The target is a putative tail assembly chaperone from Brevundimonas.

Target sequence: MANPMKGEVSFETGGDTYVLAYTINALVTLESKLGVTTSQLGELLGANLSMGNLRTLFWAGLLANHDCTEEQAGNLISDIGIQKAGELIGEALSKAFPEAGKSTARPRPAAAGTGKTS

Starting minibinder sequence: SPMLKKMQKQLKKDAKAFKKLGVKDHPTAIDIQKVLAANVIIVAIVKEDDEIPYLSEEYKKLKKELIKAFIKNSKEAKKLIKKLKKELKREGL

Folding the sequences together gives this model.
């Protein structure tokens, strides 16, 4: 079972800092919205990934640290580009798979900001 | 891992072939970007490592399915790049 607290990835756009993480709640949200478990990601990614599914993936990762709509997540994808969004999603998802201690780095506090509250 | 390096090289090749066409907003170009983004995600996930001796069977199955998806997506990207090329020529672009 993934430990979502270890999987944070940050990015900046428009002068703001955003944090992407696939917490347990994010994974449950993805199962609810897309009907796929983490073991079925190959099916999702190999089935001509739609812009809607890309947006939902990105949005679910933002919810751990941000109140935003899927539309707002889509606007962020437009700002940073489809390729950068994919890089961020992949990096964050890879950190959500806590196999055999693969996650050894501390979270990036500067990207999340010390003192950031939920 | 040699498989990961092969995938990274192929992804760069596919992305370069698309970039040479110089068009991002065409409907076919959007389709290419989505397929390439899926492969960017796959490569990032599988980068974590083949060398962990206690990987779960679930993770091993996931990795195999992701490699299959990568190959399928790369073929689709090449097909769509050829399609875009034809469409741009037909449209006088």
């Amino acid at each position: 079972m993934a430990n979502p607290m270890k999987g944070e990835v940050s990015f900046e756009t428009g002068g703001d800092t955003y944090v992407l993480a696939y917490t347990i709640n994010a994974l449950v949200t993805l199962e609810s919205k897309l009907g796929v478990t983490t073991s079925q990601l190959g099916e999702l990614l190999g089935a001509n990934l739609s812009m809607g599914n890309l947006r939902t993936l990105f949005w679910a990762g933002l919810l751990a640290n941000h109140d935003c709509t899927e539309e707002q997540a889509g606007n962020l994808i437009s700002d940073i580009g489809i390729q950068k969004a994919g890089e961020l999603i992949g990096e964050a998802l890879s950190k959500a798979f806590p196999e055999a201690g693969k996650s050894t780095a501390r979270p990036r506090p500067a990207a999340a900001g010390t003192g950031k509250t939920s | 891992s040699p498989m990961l390096k092969k995938m990274q090289k192929q992804l760069k090749k596919d992305a370069k072939a698309f970039k040479k066409l110089g068009v991002k907003d065409h409907p076919t170009a959007i389709d290419i970007q989505k397929v390439l983004a899926a492969n960017v995600i796959i490569v990032a996930i599988v980068k974590e490592d083949d060398e962990i001796p206690y990987l779960s069977e679930e993770y091993k199955k996931l990795k195999k399915e992701l490699i299959k998806a990568f190959i399928k997506n790369s073929k689709e990207a090449k097909k769509l790049i050829k399609k875009l090329k034809k469409e741009l020529k037909r449209e006088g672009l």

All structures and effects here are computed predictions, and no experiment has confirmed them.

## Candidate 1

Problem: With the starting design as the baseline, what does N73W in the binder's third helix do?

Solution: The predicted effect is negative. Binder N73 hydrogen-bonds to the backbone of target L45, and with tryptophan the binder cannot be placed reliably. The large ring probably fits poorly where a small amide reaches the main chain.

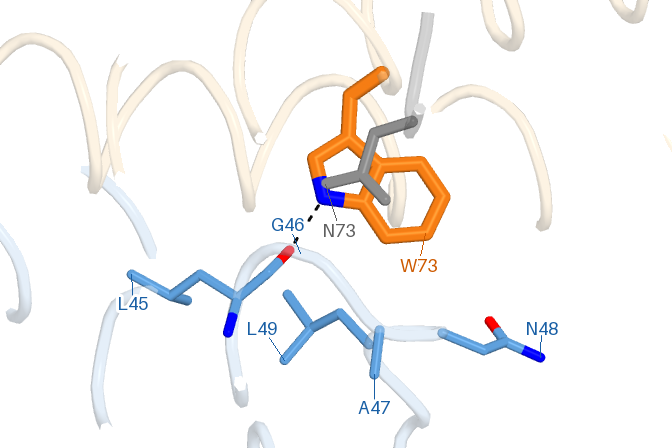
N73W near target L45 and G46, with the old side chain gray, the new one orange and target residues blue. In every panel, a dashed line is a polar contact in that particular model; the text goes by what most predictions agree on, which may be fewer bonds.

## Candidate 2

Problem: How does Q33Y/E65S/A69Y, spanning helices 2 and 3, compare with the baseline?

Solution: It is a far poorer predicted binder, with no dependable bound arrangement. In the baseline, binder Q33 meets target I82 and Q83, while binder E65 and A69 graze target G42. Tyrosine may be too bulky at position 69, but the three mutations cannot be judged separately.

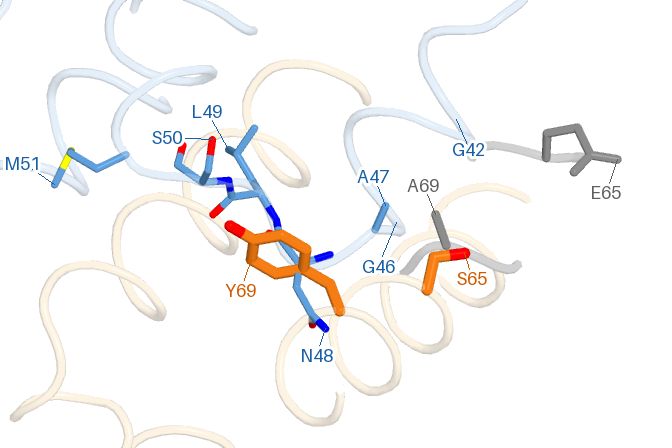
A69Y and E65S laid onto the earlier design's pose, near target G42, G46 and L49.

## Candidate 3

Problem: What follows from V40S in helix 2?

Solution: The predicted effect is large and positive, and this candidate becomes the baseline. Serine rests against target E87 as valine did, and a small hydroxyl plausibly suits that acidic neighbor better. Nearby, binder I30 gains contact with target I82, and binder Q33 and L36 settle against target Q83, suggesting a closer fit of the helix.

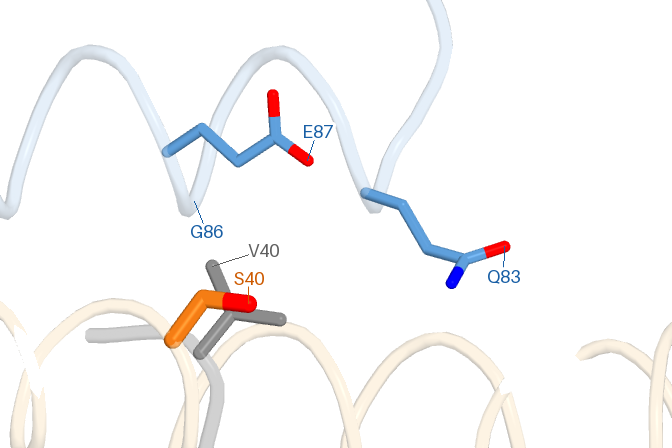
V40S beside target Q83, G86 and E87.

## Candidate 4

Problem: The baseline now carries S40. What does A38I in helix 2 do to it?

Solution: It makes a much poorer predicted binder. Binder A38 nestles against target L45 and L49, whereas isoleucine leaves the complex uncertain. The patch is hydrophobic but seems to lack room for a branched side chain.

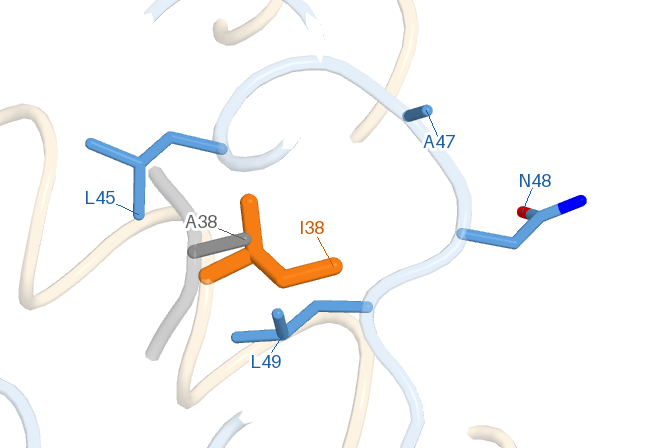
A38I beside target L45 and L49.

## Candidate 5

Problem: How does L36Q/A38V/I42F, all in helix 2, fare?

Solution: The predicted effect is strongly negative, and no trustworthy placement emerges. In the baseline, binder L36 contacts target Q83, and binder A38 and I42 both meet target L45. Enlarging those last two may crowd the patch, consistent with A38I, although no mutation is isolated here.

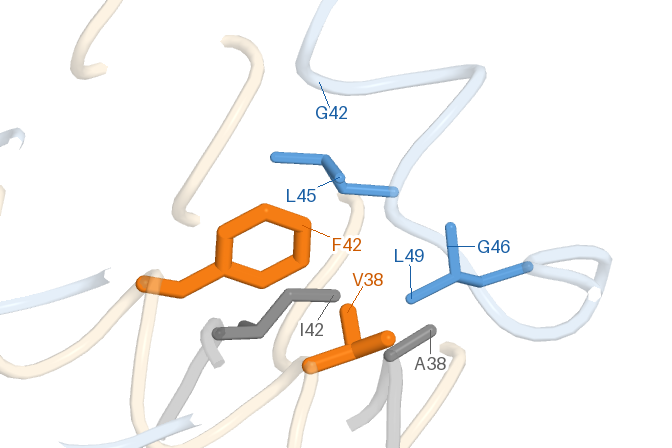
A38V and I42F near target G42, L45 and L49.

## Candidate 6

Problem: What is the effect of I45E/L66A/E76I, across helices 2 and 3?

Solution: The result is a far poorer predicted binder whose position on the target is unclear. Binder I45 had rested on target L93 and F97, and binder L66 on target L41, while binder E76 had no consistent partner. Charging one hydrophobic contact and shortening another is a likely cause, though their shares are unknown.

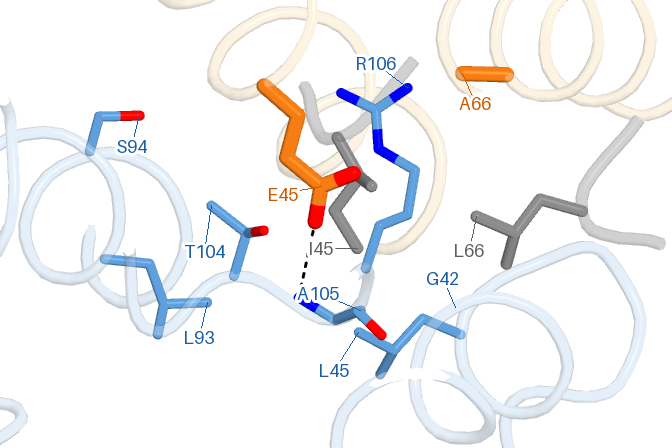
I45E and L66A near target G42, L45, L93 and S94.

## Candidate 7

Problem: K34M/Y54N/Y59R alters helix 2, the following loop and helix 3. Which way does the prediction move?

Solution: Its effect is negative. Binder K34 touched only target M51, and methionine adds target L49, S50 and L54. Binder R59 lies against target F97, which tyrosine merely grazed, and hydrogen-bonds to target S94. Binder N54 brushes target T104, and binder S40 gains a hydrogen bond to target Q83.

However, binder I30, Q33 and I41 lose their packing against target I82, Q83 and G90, respectively. These losses along helix 2 may outweigh the gains.

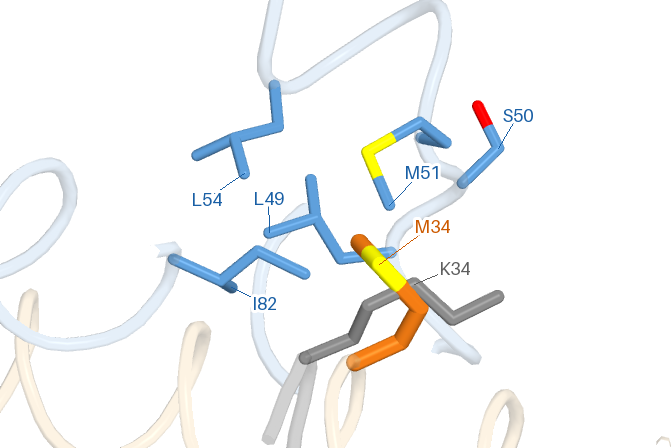
K34M among target L49, S50, M51 and L54.

## Candidate 8

Problem: What happens with L36S/L55H/E65T, in helix 2, the loop and helix 3?

Solution: This is a much poorer predicted binder. Serine at binder position 36 keeps only a trace of leucine's contact with target Q83. Binder position 55 still lacks a regular partner, and 65 still skims target S39 and G42. Binder E48 and A69 even gain contacts with target P98 and G42, so the contacts do not explain so large a drop.

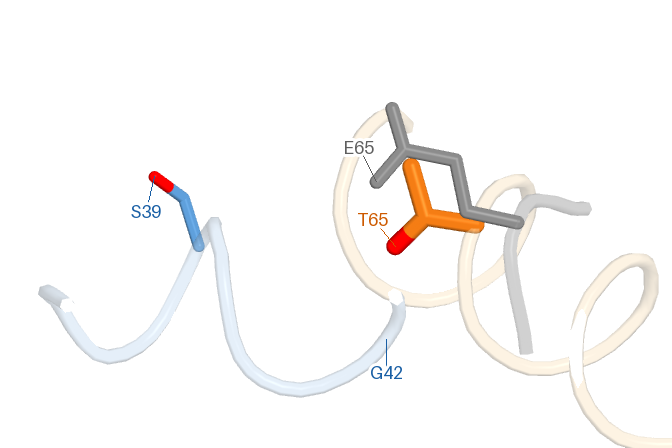
E65T beside target S39 and G42.

## Candidate 9

Problem: How does the baseline respond to Q33H in helix 2?

Solution: The predicted effect is sharply negative. Binder Q33 lies against target I82 and Q83, whereas histidine has only a backbone hydrogen bond with Q83. Binder I30 and L36 also lose their hold on this target pair, so the ring may unsettle the neighboring turns.

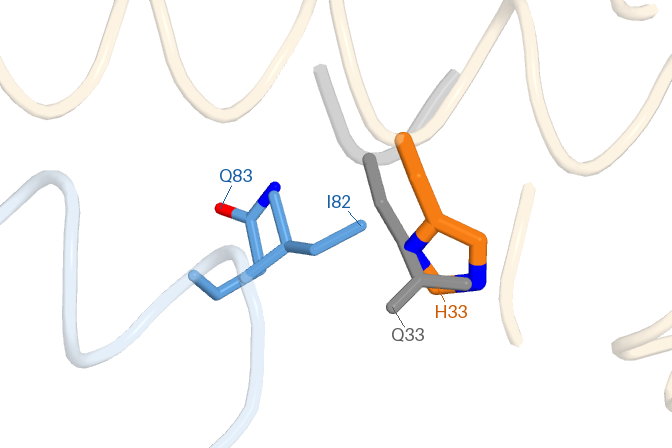
Q33H beside target I82 and Q83.

## Candidate 10

Problem: What does A15R in helix 1 do?

Solution: It gives a poorer predicted binder. Binder A15 hardly reaches target Q83, while arginine forms a salt bridge with target E87. The contacts leave the decline unexplained, though exposed salt bridges often fail to repay the cost of shedding water and restraining a long side chain.

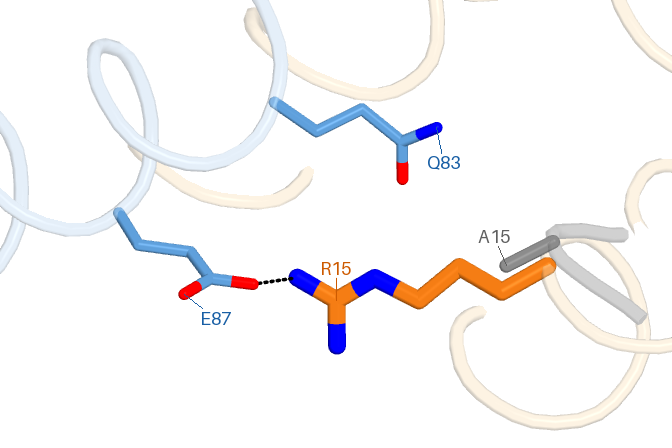
A15R beside target Q83 and E87.

## Candidate 11

Problem: How does L55N, in the loop between helices 2 and 3, compare?

Solution: Its predicted effect is large and negative. Neither residue touches the target consistently, yet binder I30 loses contact with target I82. Leucine may support the binder's own fold, but the interface offers no direct explanation.

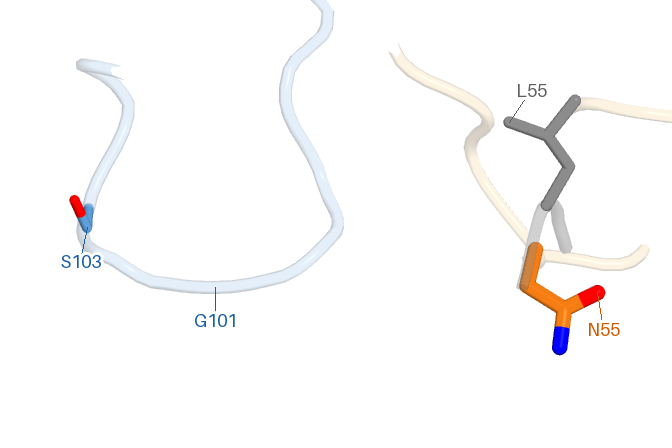
L55N with target G101 and S103.

## Candidate 12

Problem: What follows from L66E in helix 3?

Solution: The candidate is a far poorer predicted binder. Binder L66 leans on target L41, whereas glutamate only skims target S39 and G42. The binder shifts, bringing its E76 against target A47 and taking its I30 off target I82. As candidate 6 also suggests, this site seems to need a sizable hydrophobic side chain.

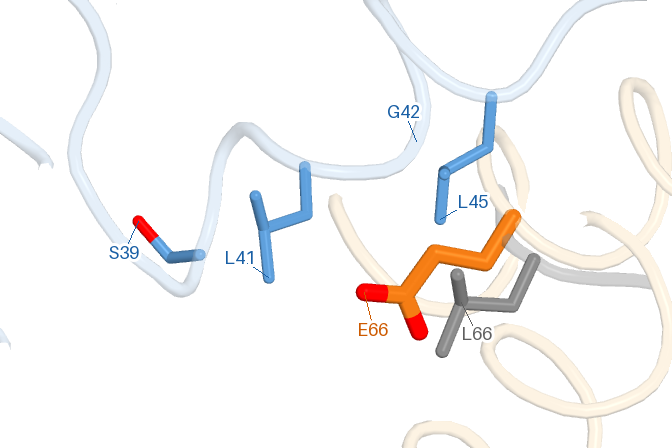
L66E near target S39, L41 and G42.

## Candidate 13

Problem: How does Q33M/L36A/E65I, in helices 2 and 3, fare?

Solution: The predicted effect is heavily negative, with no reliable bound geometry. In the baseline, binder Q33 and L36 both meet target Q83, while binder E65 is only marginally engaged. Disturbing the fit around target Q83 would agree with candidates 8 and 9, but no single mutation can be blamed.

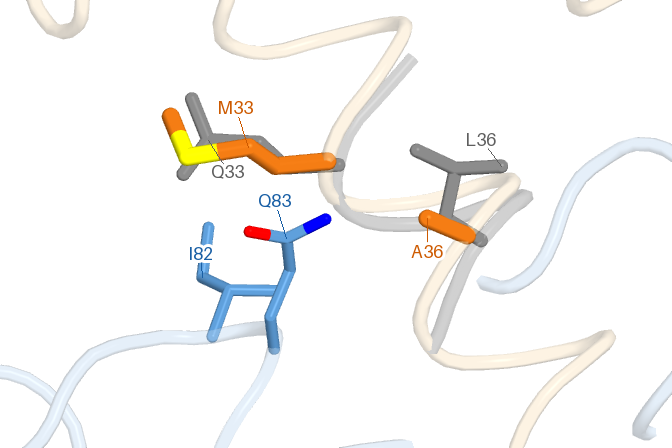
Q33M and L36A beside target I82 and Q83.

## Candidate 14

Problem: What is the effect of Y54W/Y59F/L62R, in the loop and helix 3?

Solution: A much poorer predicted binder results. Binder W54 finds a new partner in target R108, but binder F59 loses tyrosine's faint contact with target F97. Binder L62 spanned target S39 and F97, and arginine keeps only S39. The binder moves, its L66 meeting target G42 and its I30 leaving target I82. Uncovering target F97 may contribute to the loss.

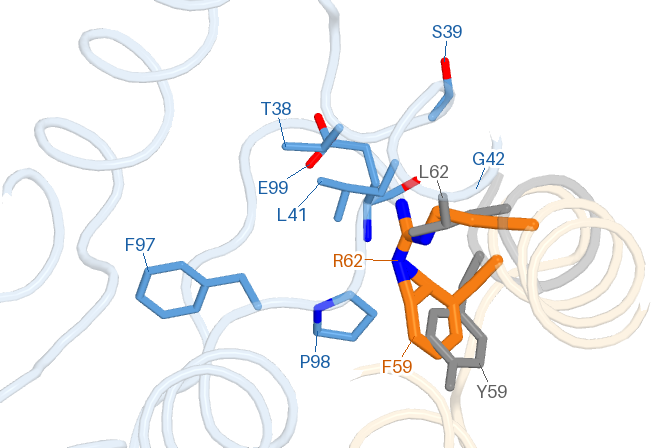
L62R and Y59F near target S39, F97 and P98.

## Candidate 15

Problem: What happens with A15Q/K34L/D49L, in helices 1 and 2?

Solution: It is a far better predicted binder and becomes the baseline. Where binder K34 met only target M51, leucine also reaches target S50, L54 and I82. Binder D49 had no stable partner, but leucine there lies against target F97. Binder Q15 just brushes target Q83 and E87. Elsewhere, binder E48 gains target P98, and binder L36 releases target Q83.

Replacing charges with leucines beside two hydrophobic patches plausibly drives the gain, although the mutations are not tested singly. Methionine made similar contacts at position 34 in the poorer candidate 7, so filling that patch is no guarantee.

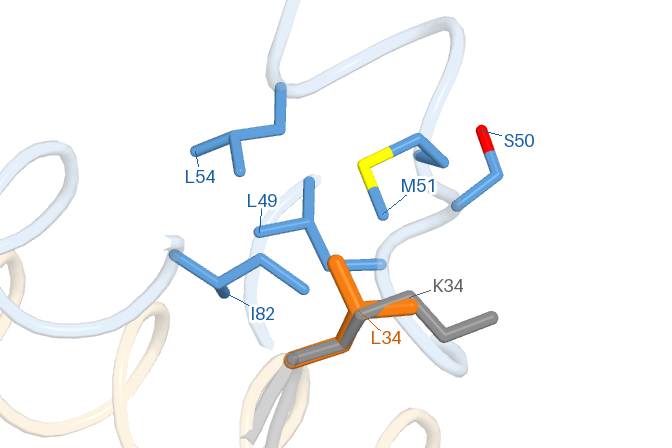
K34L among target S50, M51, L54 and I82.

## Candidate 16

Problem: The baseline now carries A15Q/K34L/V40S/D49L. What does E48R in helix 2 do?

Solution: The predicted effect is positive, and the mutation is kept. Binder E48 rested against target S94 and P98. Arginine retains the S94 contact and hydrogen-bonds to the backbone of target F97 and P98. It can donate to carbonyl oxygens as glutamate cannot, which likely explains the gain. Binder Y59 also trades target G101 for P98.

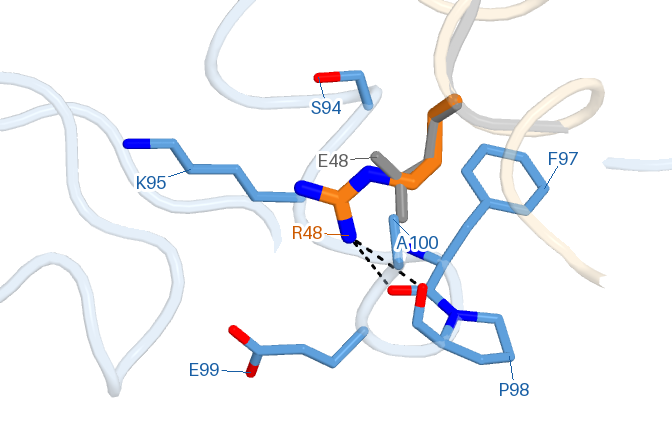
E48R beside target S94, F97 and P98.

## What the target favors

The best design is candidate 16, which carries A15Q/K34L/V40S/E48R/D49L. It is a far better predicted binder than the start, and its interface is modelled with confidence.

Final sequence: SPMLKKMQKQLKKDQKAFKKLGVKDHPTAIDIQLVLAANSIIVAIVKRLDEIPYLSEEYKKLKKELIKAFIKNSKEAKKLIKKLKKELKREGL

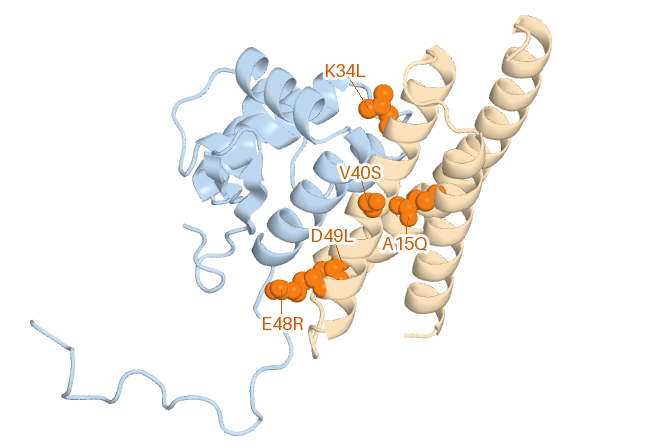
The final complex, with the target pale blue, the binder pale orange and side chains that differ from the start as orange spheres.

The predictions favor a hydrophobic face along binder helix 2: L34 against target M51, L54 and I82; a small A38 with I41 and I42 around target L45; and I45 and L49 against target F97. On binder helix 3, they favor keeping L62 against target F97 and L66 against target L41.

The favored polar residues on the binder are Q33 beside target I82 and Q83, a small S40 beside target E87, and donors to the target backbone at R48 and N73. Binder K72 also reaches that backbone, at target G46, but is never varied.

The predictions disfavor added bulk at binder positions 38 and 73, histidine at 33, arginine at 15, asparagine at loop position 55 and a negative charge at 66. Charges at 45 and 62 also look unfavorable, though they appear only alongside other mutations. New contacts alone are a weak guide: every candidate that separates binder I30 from target I82 is a poorer predicted binder, whatever it gains elsewhere.